Substitutions in an antibody Fv against an ASCH domain-containing protein

The target was an ASCH domain-containing protein from the Terrabacteria group: MYGLFMIEPYGSLILDGFKSYDARSYSTNIRGKIAIIDSKTHLIKGYVTLTDVKEISFKEYVVWHNDAYKDFEIVNNQPSKKYYAWILEKPIKENKKIKVQRLSRNPWINLEGLNGNFEKK

The starting Fv, with heavy chain (HC) and light chain (LC) each numbered sequentially, was: VH: QVQLVQSGAEMKKPGSSVKVSCKASGGTYNNFVIDWVRQAPGQGLEWMGGINILYGSTKYAEKFQGRLTITADRATNTAYMELSSLRFEDTAIYYCARLGDRSVGGVPFAYWGQGTLVTVSS VL: DIVMTQSPLSLPVTPGEPASISCRSNQSLIRPGGIPRFNWYLQRPGQSPQVLIYFIKYRFPGVPDRFSGSGSGTDFTLKISRVEAEDVGVYYCMQSLQGPYTFGPGTKVDIK

The two are predicted to dock like this:
């Protein structure tokens, strides 16, 4: 099982069911159950199922992330040519304090072998 | 920590202009958005417009289009609003407010200046 | 423009008792996969507004846990589990989904 590091409040928004996908400037082939990990505390907040990745427009990306009207002025200088919506379903909160050591700036971490219980979940 | 310090109270005549400053200090991971919100005596809050200090891009409420100009000085981290052709109904406390830096997009109006009273009278 | 309404406009309270404030928008503030762009602010007498709750339910740092937010796409509630004297002031809801950003008319909370 892979874990994805996320900045608050976005992890909480996903796990509370308000946010059904996450917009990124890159795609992934990872699918299935993933852990959502707080980027600041490195605690596992919960789990979601990554079901699909769909290409989206820069306009859709901007509307999602922030004050879209204040970011419109940078649309003509967009930092990436492609944007993606990662479709997230079936949020489950983690009540245990499970801390993960982050060894790189990669947003993904492989949790297999860290704890046998993660692999079976 | 994040502080927003505004310029002092102004007494103005109808038809004149007022320029209010808002100096931001503190904070990291900055979203560089400053908004202006006013409150007429005994009334609620009204958004006027905002600026991204880093890019200089602005937005204005349609009601103020043509009378309101929002600018910034990146070197001093200061935003300005200038309201022209002042009317009696422009008498209000004018607040600047800053977007929080907790996430992409931030927390709207997370930090507020102390307010600047602008009184328009003959 | 997105219109925000609040109920009640005036709320007399007794310290130690719960309080509840409602806010409604004339269009949804939650878009599929998007951030809910609904927030609560408190303006105490003689003070600038301060943020209490952002994105429907998340308390800003330093806000006591007696404040809680909930809501749907158009109907939102701020609750104070046990009112304290320092909670007196005007509570505004606000949408940050699209410009012009709009506030509700405010709910004035006073001690009975």

All structures and binding outcomes here were computed predictions, and none was measured in an experiment.

Design 1. HC N31L replaced a CDR-H1 asparagine that had no consistent contact with the target. The substitution was predicted to make no real difference to binding, so the starting Fv remained the baseline. Leu31 found no lasting partner either, which suggested that its added hydrophobic surface went unused.

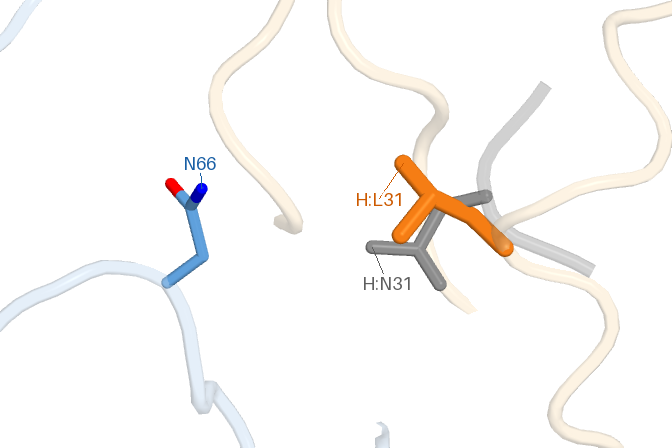
HC N31L near target Asn66, with the old side chain in gray, the new one in orange and the target in blue. Throughout, dashed lines are the polar contacts of just the one model drawn; the description keeps to bonds found in a majority of the models.

Design 2. HC L99E put an acid in CDR-H3, where leucine had only grazed target Asn66. It appeared inconsequential for predicted binding and was not kept. Glu99 lay against target Tyr69 and formed a salt bridge with target Lys70, while LC Arg37 lost its packing against target Asn66. That loss, or the cost of stripping water from a charge, may have offset the gains.

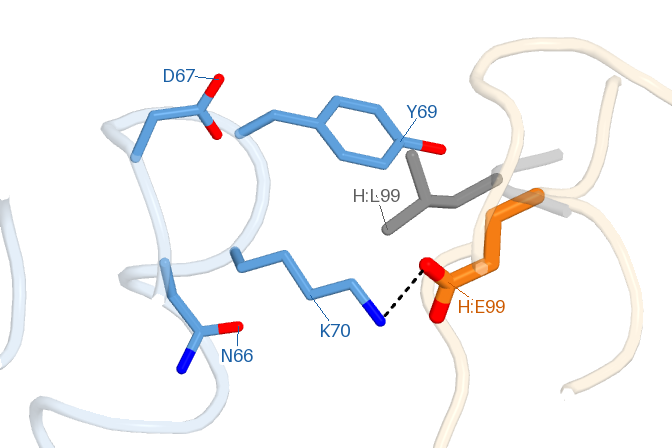
HC L99E with target Asn66, Asp67, Tyr69 and Lys70.

Design 3. LC Y58N removed a CDR-L2 tyrosine that rested against target Ser12 and Leu13 and hydrogen-bonded to target Asp16. The substitution greatly weakened predicted binding and was dropped. The complex could not be modelled reliably, but asparagine was probably too short and polar to cover this helix as the ring had.

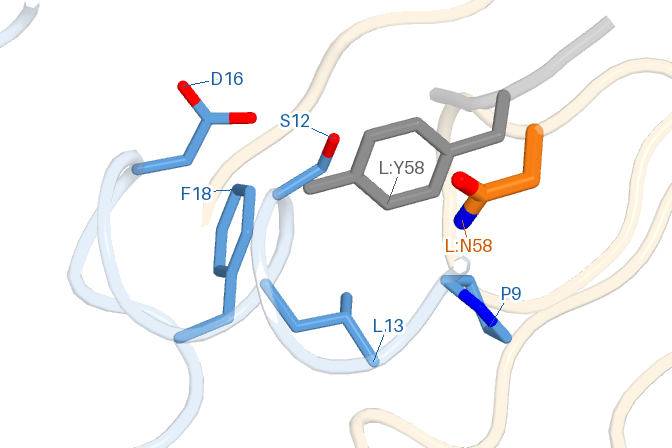
LC Y58N with target Pro9, Ser12, Leu13, Asp16 and Phe18.

Design 4. LC P32G exchanged a CDR-L1 proline, which had no stable target contact, for flexible glycine. The computed verdict was neutral, and the baseline stood. Gly32 merely brushed target Tyr21 and Trp64, so proline's rigidity seemed to matter little at this point in the loop.

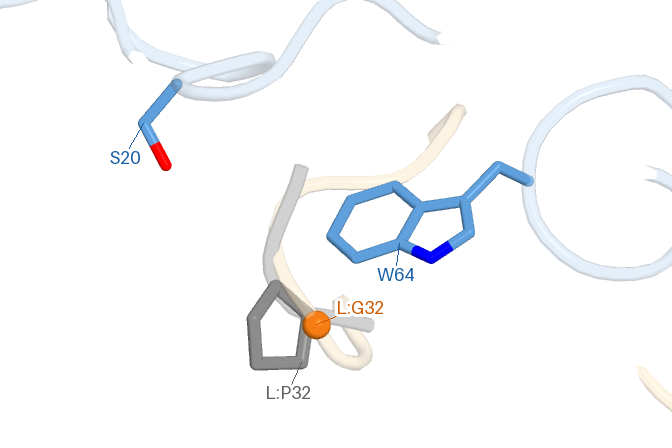
LC P32G with target Ser20 and Trp64.

Design 5. HC Y55R replaced a CDR-H2 tyrosine that leaned on target Ile74. Under this substitution, predicted affinity held steady, and tyrosine was retained. Arg55 lay against target Phe72 instead, and LC Arg37 lost its packing against target Asn66. Arginine's long chain and flat tip can sit along an aromatic ring, so one contact plausibly stood in for another.

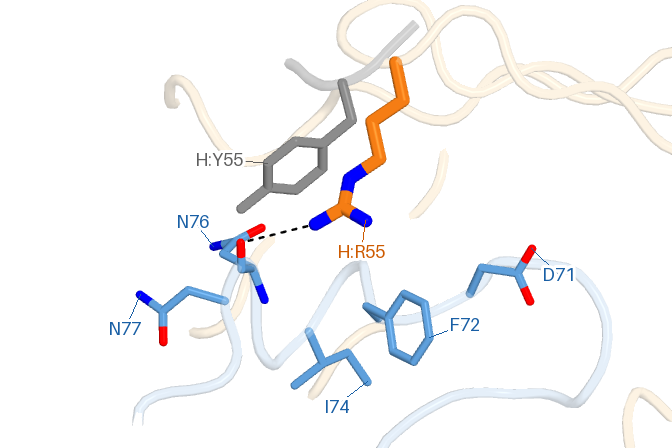
HC Y55R with target residues including Asp71, Phe72 and Ile74.

Design 6. LC Y58H put a smaller ring in place of the tyrosine that contacted target Ser12, Leu13 and Asp16. It was predicted to hurt binding and was set aside. No dependable pose emerged. The penalty was milder than with asparagine, perhaps because histidine preserved some flat ring surface, though it lacked tyrosine's reach toward target Asp16.

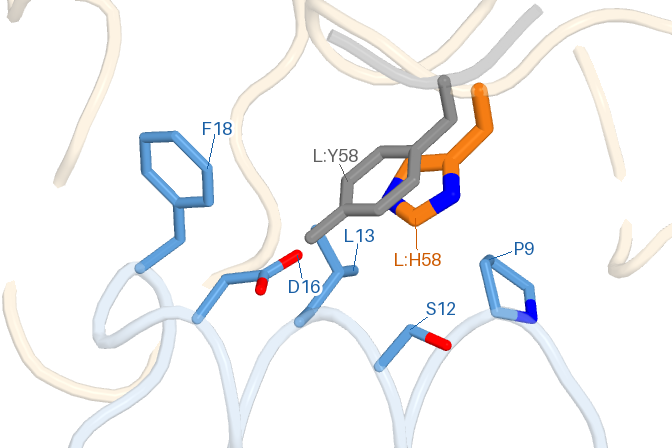
LC Y58H with target Pro9, Ser12, Leu13, Asp16 and Phe18.

Design 7. HC R102D reversed the charge of a CDR-H3 arginine that only skimmed target Ile7. It appeared detrimental to predicted binding and was discarded. The variant's placement was uncertain, and so faint an original contact did not explain the loss. Repulsion from an acidic target residue such as Glu8 was one possibility.

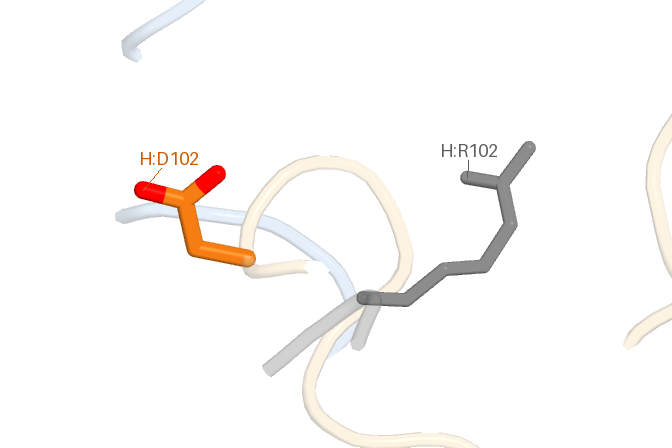
HC R102D, with no target residue near enough to be drawn.

Design 8. HC N52L placed a hydrophobic side chain in CDR-H2, where asparagine had no regular target partner. The substitution strengthened predicted binding, and this design became the baseline. Leu52 nestled against target Tyr69 and Phe72, and the Fv settled differently. The HC Asn31 backbone hydrogen-bonded to target Tyr69, while HC Tyr55 met target Val75 and bonded to its backbone. LC Pro36, Arg37 and Phe55 gave up packing against target Leu13, Asn66 and Pro9, respectively. Burying leucine against aromatic rings likely helped outweigh those losses.

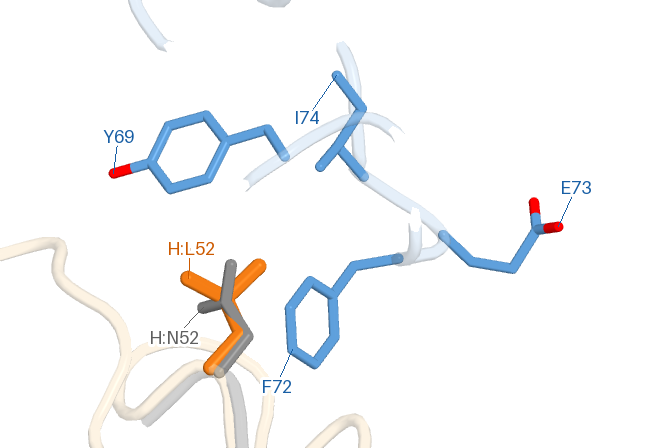
HC N52L with target Tyr69, Phe72, Glu73 and Ile74, the old binder overlaid on the new pose.

Design 9. LC Y101I removed a CDR-L3 tyrosine that hydrogen-bonded to target Asp71 in the new baseline. The computed verdict was detrimental, so tyrosine stayed. Ile101 sat against target Ala68 and Tyr69 in an altered pose. HC Asp35 engaged target Tyr69, but HC Leu52 lost that ring, and the recently gained hydrogen bonds of HC Asn31 and Tyr55 disappeared. The bond to target Asp71, which isoleucine cannot make, may have helped orient the Fv.

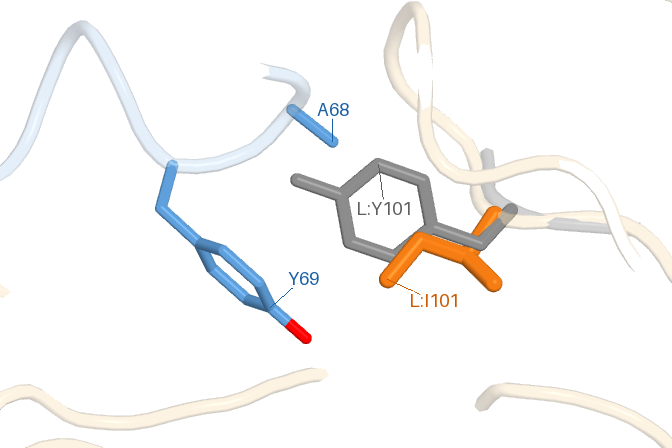
LC Y101I with target Ala68 and Tyr69, the old binder overlaid on the new pose.

Design 10. HC I51F enlarged a CDR-H2 residue in marginal contact with target Phe72. Under this substitution, predicted affinity went down, and the baseline was kept. Phe51 made no sustained target contact, and the Fv moved. LC Pro36 and Phe55 recovered their earlier packing, but HC Val33 left target Phe72, and HC Asn31 and Tyr55 lost their hydrogen bonds. The bulky ring probably acted indirectly, by disturbing the loop carrying HC Leu52.

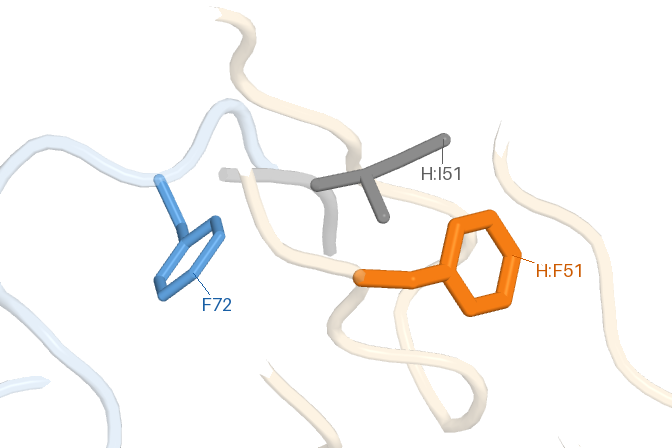
HC I51F with target Phe72.

Design 11. HC L99Q introduced a neutral amide in place of the CDR-H3 leucine, which by then rested on target Ala68. It was predicted to help binding and joined HC N52L in the baseline. Gln99 hydrogen-bonded to target Asn66, and HC Arg102 gained packing against target Ile7. An amide can both donate and accept hydrogen bonds without burying a charge, which may explain its advantage over glutamate, although the two were tried on different baselines.

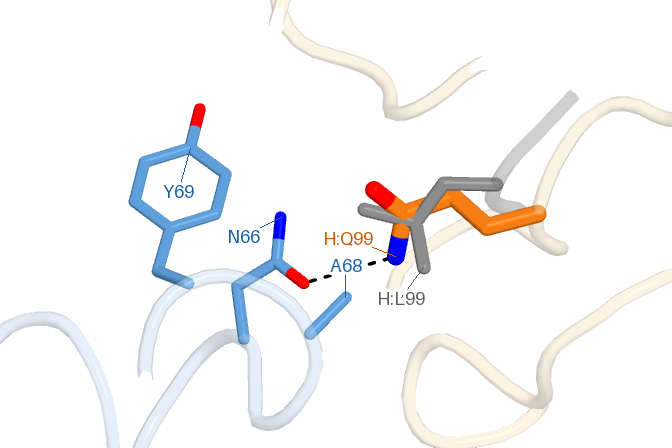
HC L99Q with target Asn66, Ala68 and Tyr69.

Design 12. HC R102P replaced the CDR-H3 arginine, which now lay along target Ile7, Tyr10 and His65 and hydrogen-bonded to that histidine. It appeared inconsequential for modelled binding and was not adopted. Pro102 only grazed target Glu8, Pro9 and Tyr10. HC Asn31 bonded to target Tyr69 through its side chain instead of its backbone, and HC Tyr55 lost packing against target Val75. Arginine's contacts thus seemed dispensable, suggesting that the earlier penalty came from introducing aspartate.

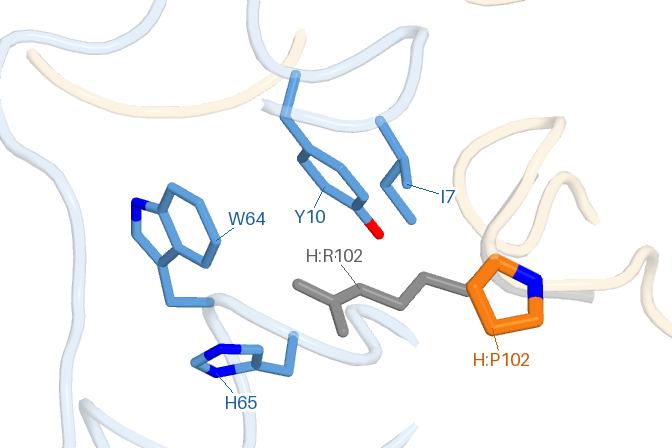
HC R102P with target Ile7, Tyr10, Trp64 and His65.

Design 13. HC G106F added an aromatic ring at a CDR-H3 glycine with no persistent target contact. The substitution strengthened predicted binding and was carried into the baseline. Phe106 pressed against target His65 and Asn66. LC Ile56 gained contact with target Phe18, and LC Tyr58 bonded to the target Ser12 backbone. HC Arg102 stopped packing against target His65, and HC Asn31 and LC Gly34 lost backbone hydrogen bonds. The ring likely filled space that glycine had left open.

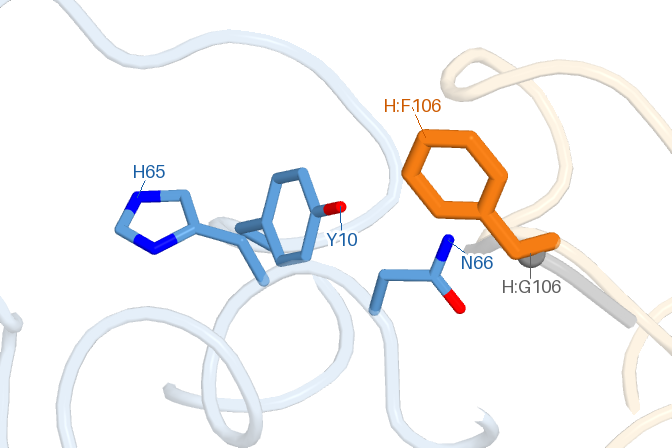
HC G106F with target Tyr10, His65 and Asn66.

Design 14. LC Y101P replaced the CDR-L3 tyrosine that both touched and hydrogen-bonded to target Asp71. The computed verdict was strongly detrimental, and the substitution was rejected. Pro101 met target Tyr69 as the Fv repositioned. HC Val33 and Asp35 gained contacts, but HC Leu52 lost target Tyr69, and HC Tyr55 lost target Ile74 and Val75. As with isoleucine, losing the hydroxyl-bearing ring probably unsettled the interface, and proline may also have strained the loop.

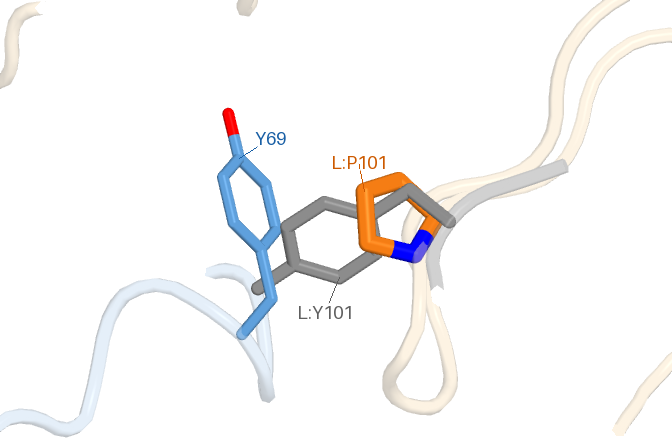
LC Y101P with target Tyr69, the old binder overlaid on the new pose.

Design 15. LC Y58S shortened the CDR-L2 tyrosine that covered target Ser12, Leu13 and Phe18 and hydrogen-bonded to target Asp16 and the Ser12 backbone. Under this substitution, predicted affinity fell sharply, and the baseline stood. No trustworthy pose was obtained. Together with asparagine and histidine, serine suggested that a small hydrogen-bonding group could not supply the surface and reach needed here.

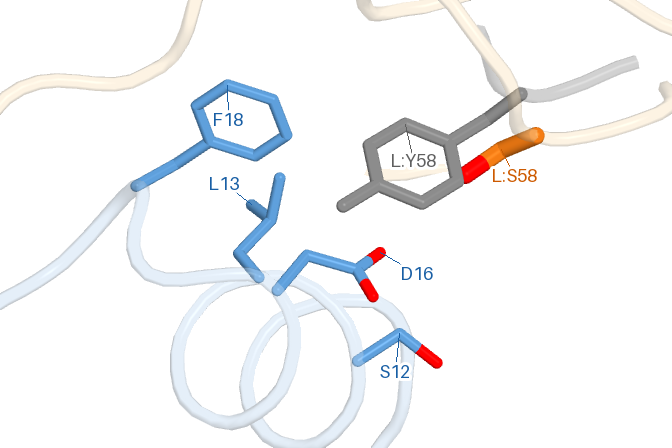
LC Y58S with target Ser12, Leu13, Asp16 and Phe18.

Design 16. LC P36L replaced a CDR-L1 proline that sat against target Phe18. It was predicted to hurt binding severely and was not kept. Leu36 still met target Phe18, while LC Tyr58 lost its bond to the target Ser12 backbone. These changes hardly explained so large a drop; proline may have been holding the loop in shape.

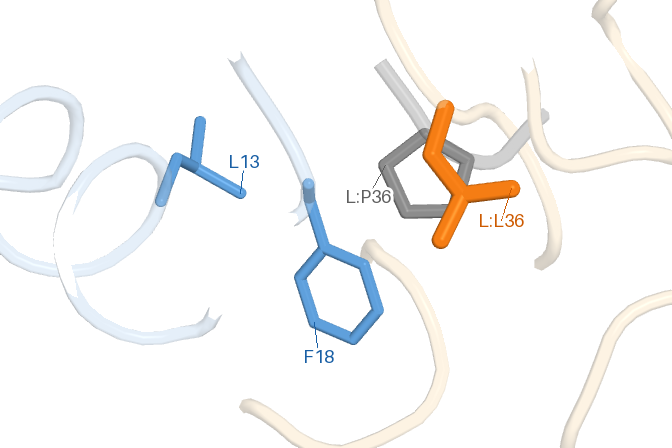
LC P36L with target Leu13 and Phe18.

The best overall was design 13, which combined HC N52L, L99Q and G106F and was predicted, with a confidently modelled interface, to bind far better than the starting Fv. Its sequence was: VH: QVQLVQSGAEMKKPGSSVKVSCKASGGTYNNFVIDWVRQAPGQGLEWMGGILILYGSTKYAEKFQGRLTITADRATNTAYMELSSLRFEDTAIYYCARQGDRSVGFVPFAYWGQGTLVTVSS VL: DIVMTQSPLSLPVTPGEPASISCRSNQSLIRPGGIPRFNWYLQRPGQSPQVLIYFIKYRFPGVPDRFSGSGSGTDFTLKISRVEAEDVGVYYCMQSLQGPYTFGPGTKVDIK

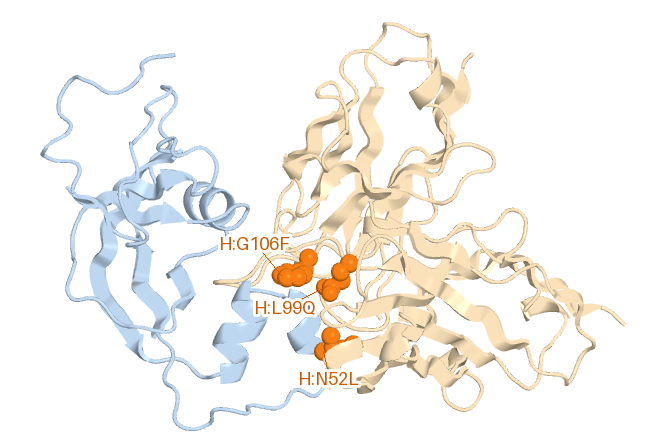
The whole final complex, with the target in pale blue, the binder in pale orange and the substituted side chains as orange spheres.

The predictions favored a binder that held two regions of this target. At target Ser12, Leu13, Asp16 and Phe18, they called for tyrosine at LC 58, offering both a broad ring and a hydroxyl, and for proline at LC 36. Along target His65 to Val75, they favored hydrophobic leucine at HC 52 against target Tyr69 and Phe72, a neutral amide at HC 99 bonded to target Asn66, an aromatic ring at HC 106 against target His65 and Asn66, and tyrosine at LC 101 reaching target Asp71. HC 31, HC 55 and LC 32 each tolerated the one substitution tried, and HC 102 tolerated proline. The predictions disfavored smaller residues at LC 58, isoleucine or proline at LC 101, leucine at LC 36, a bulky ring at HC 51 and aspartate at HC 102.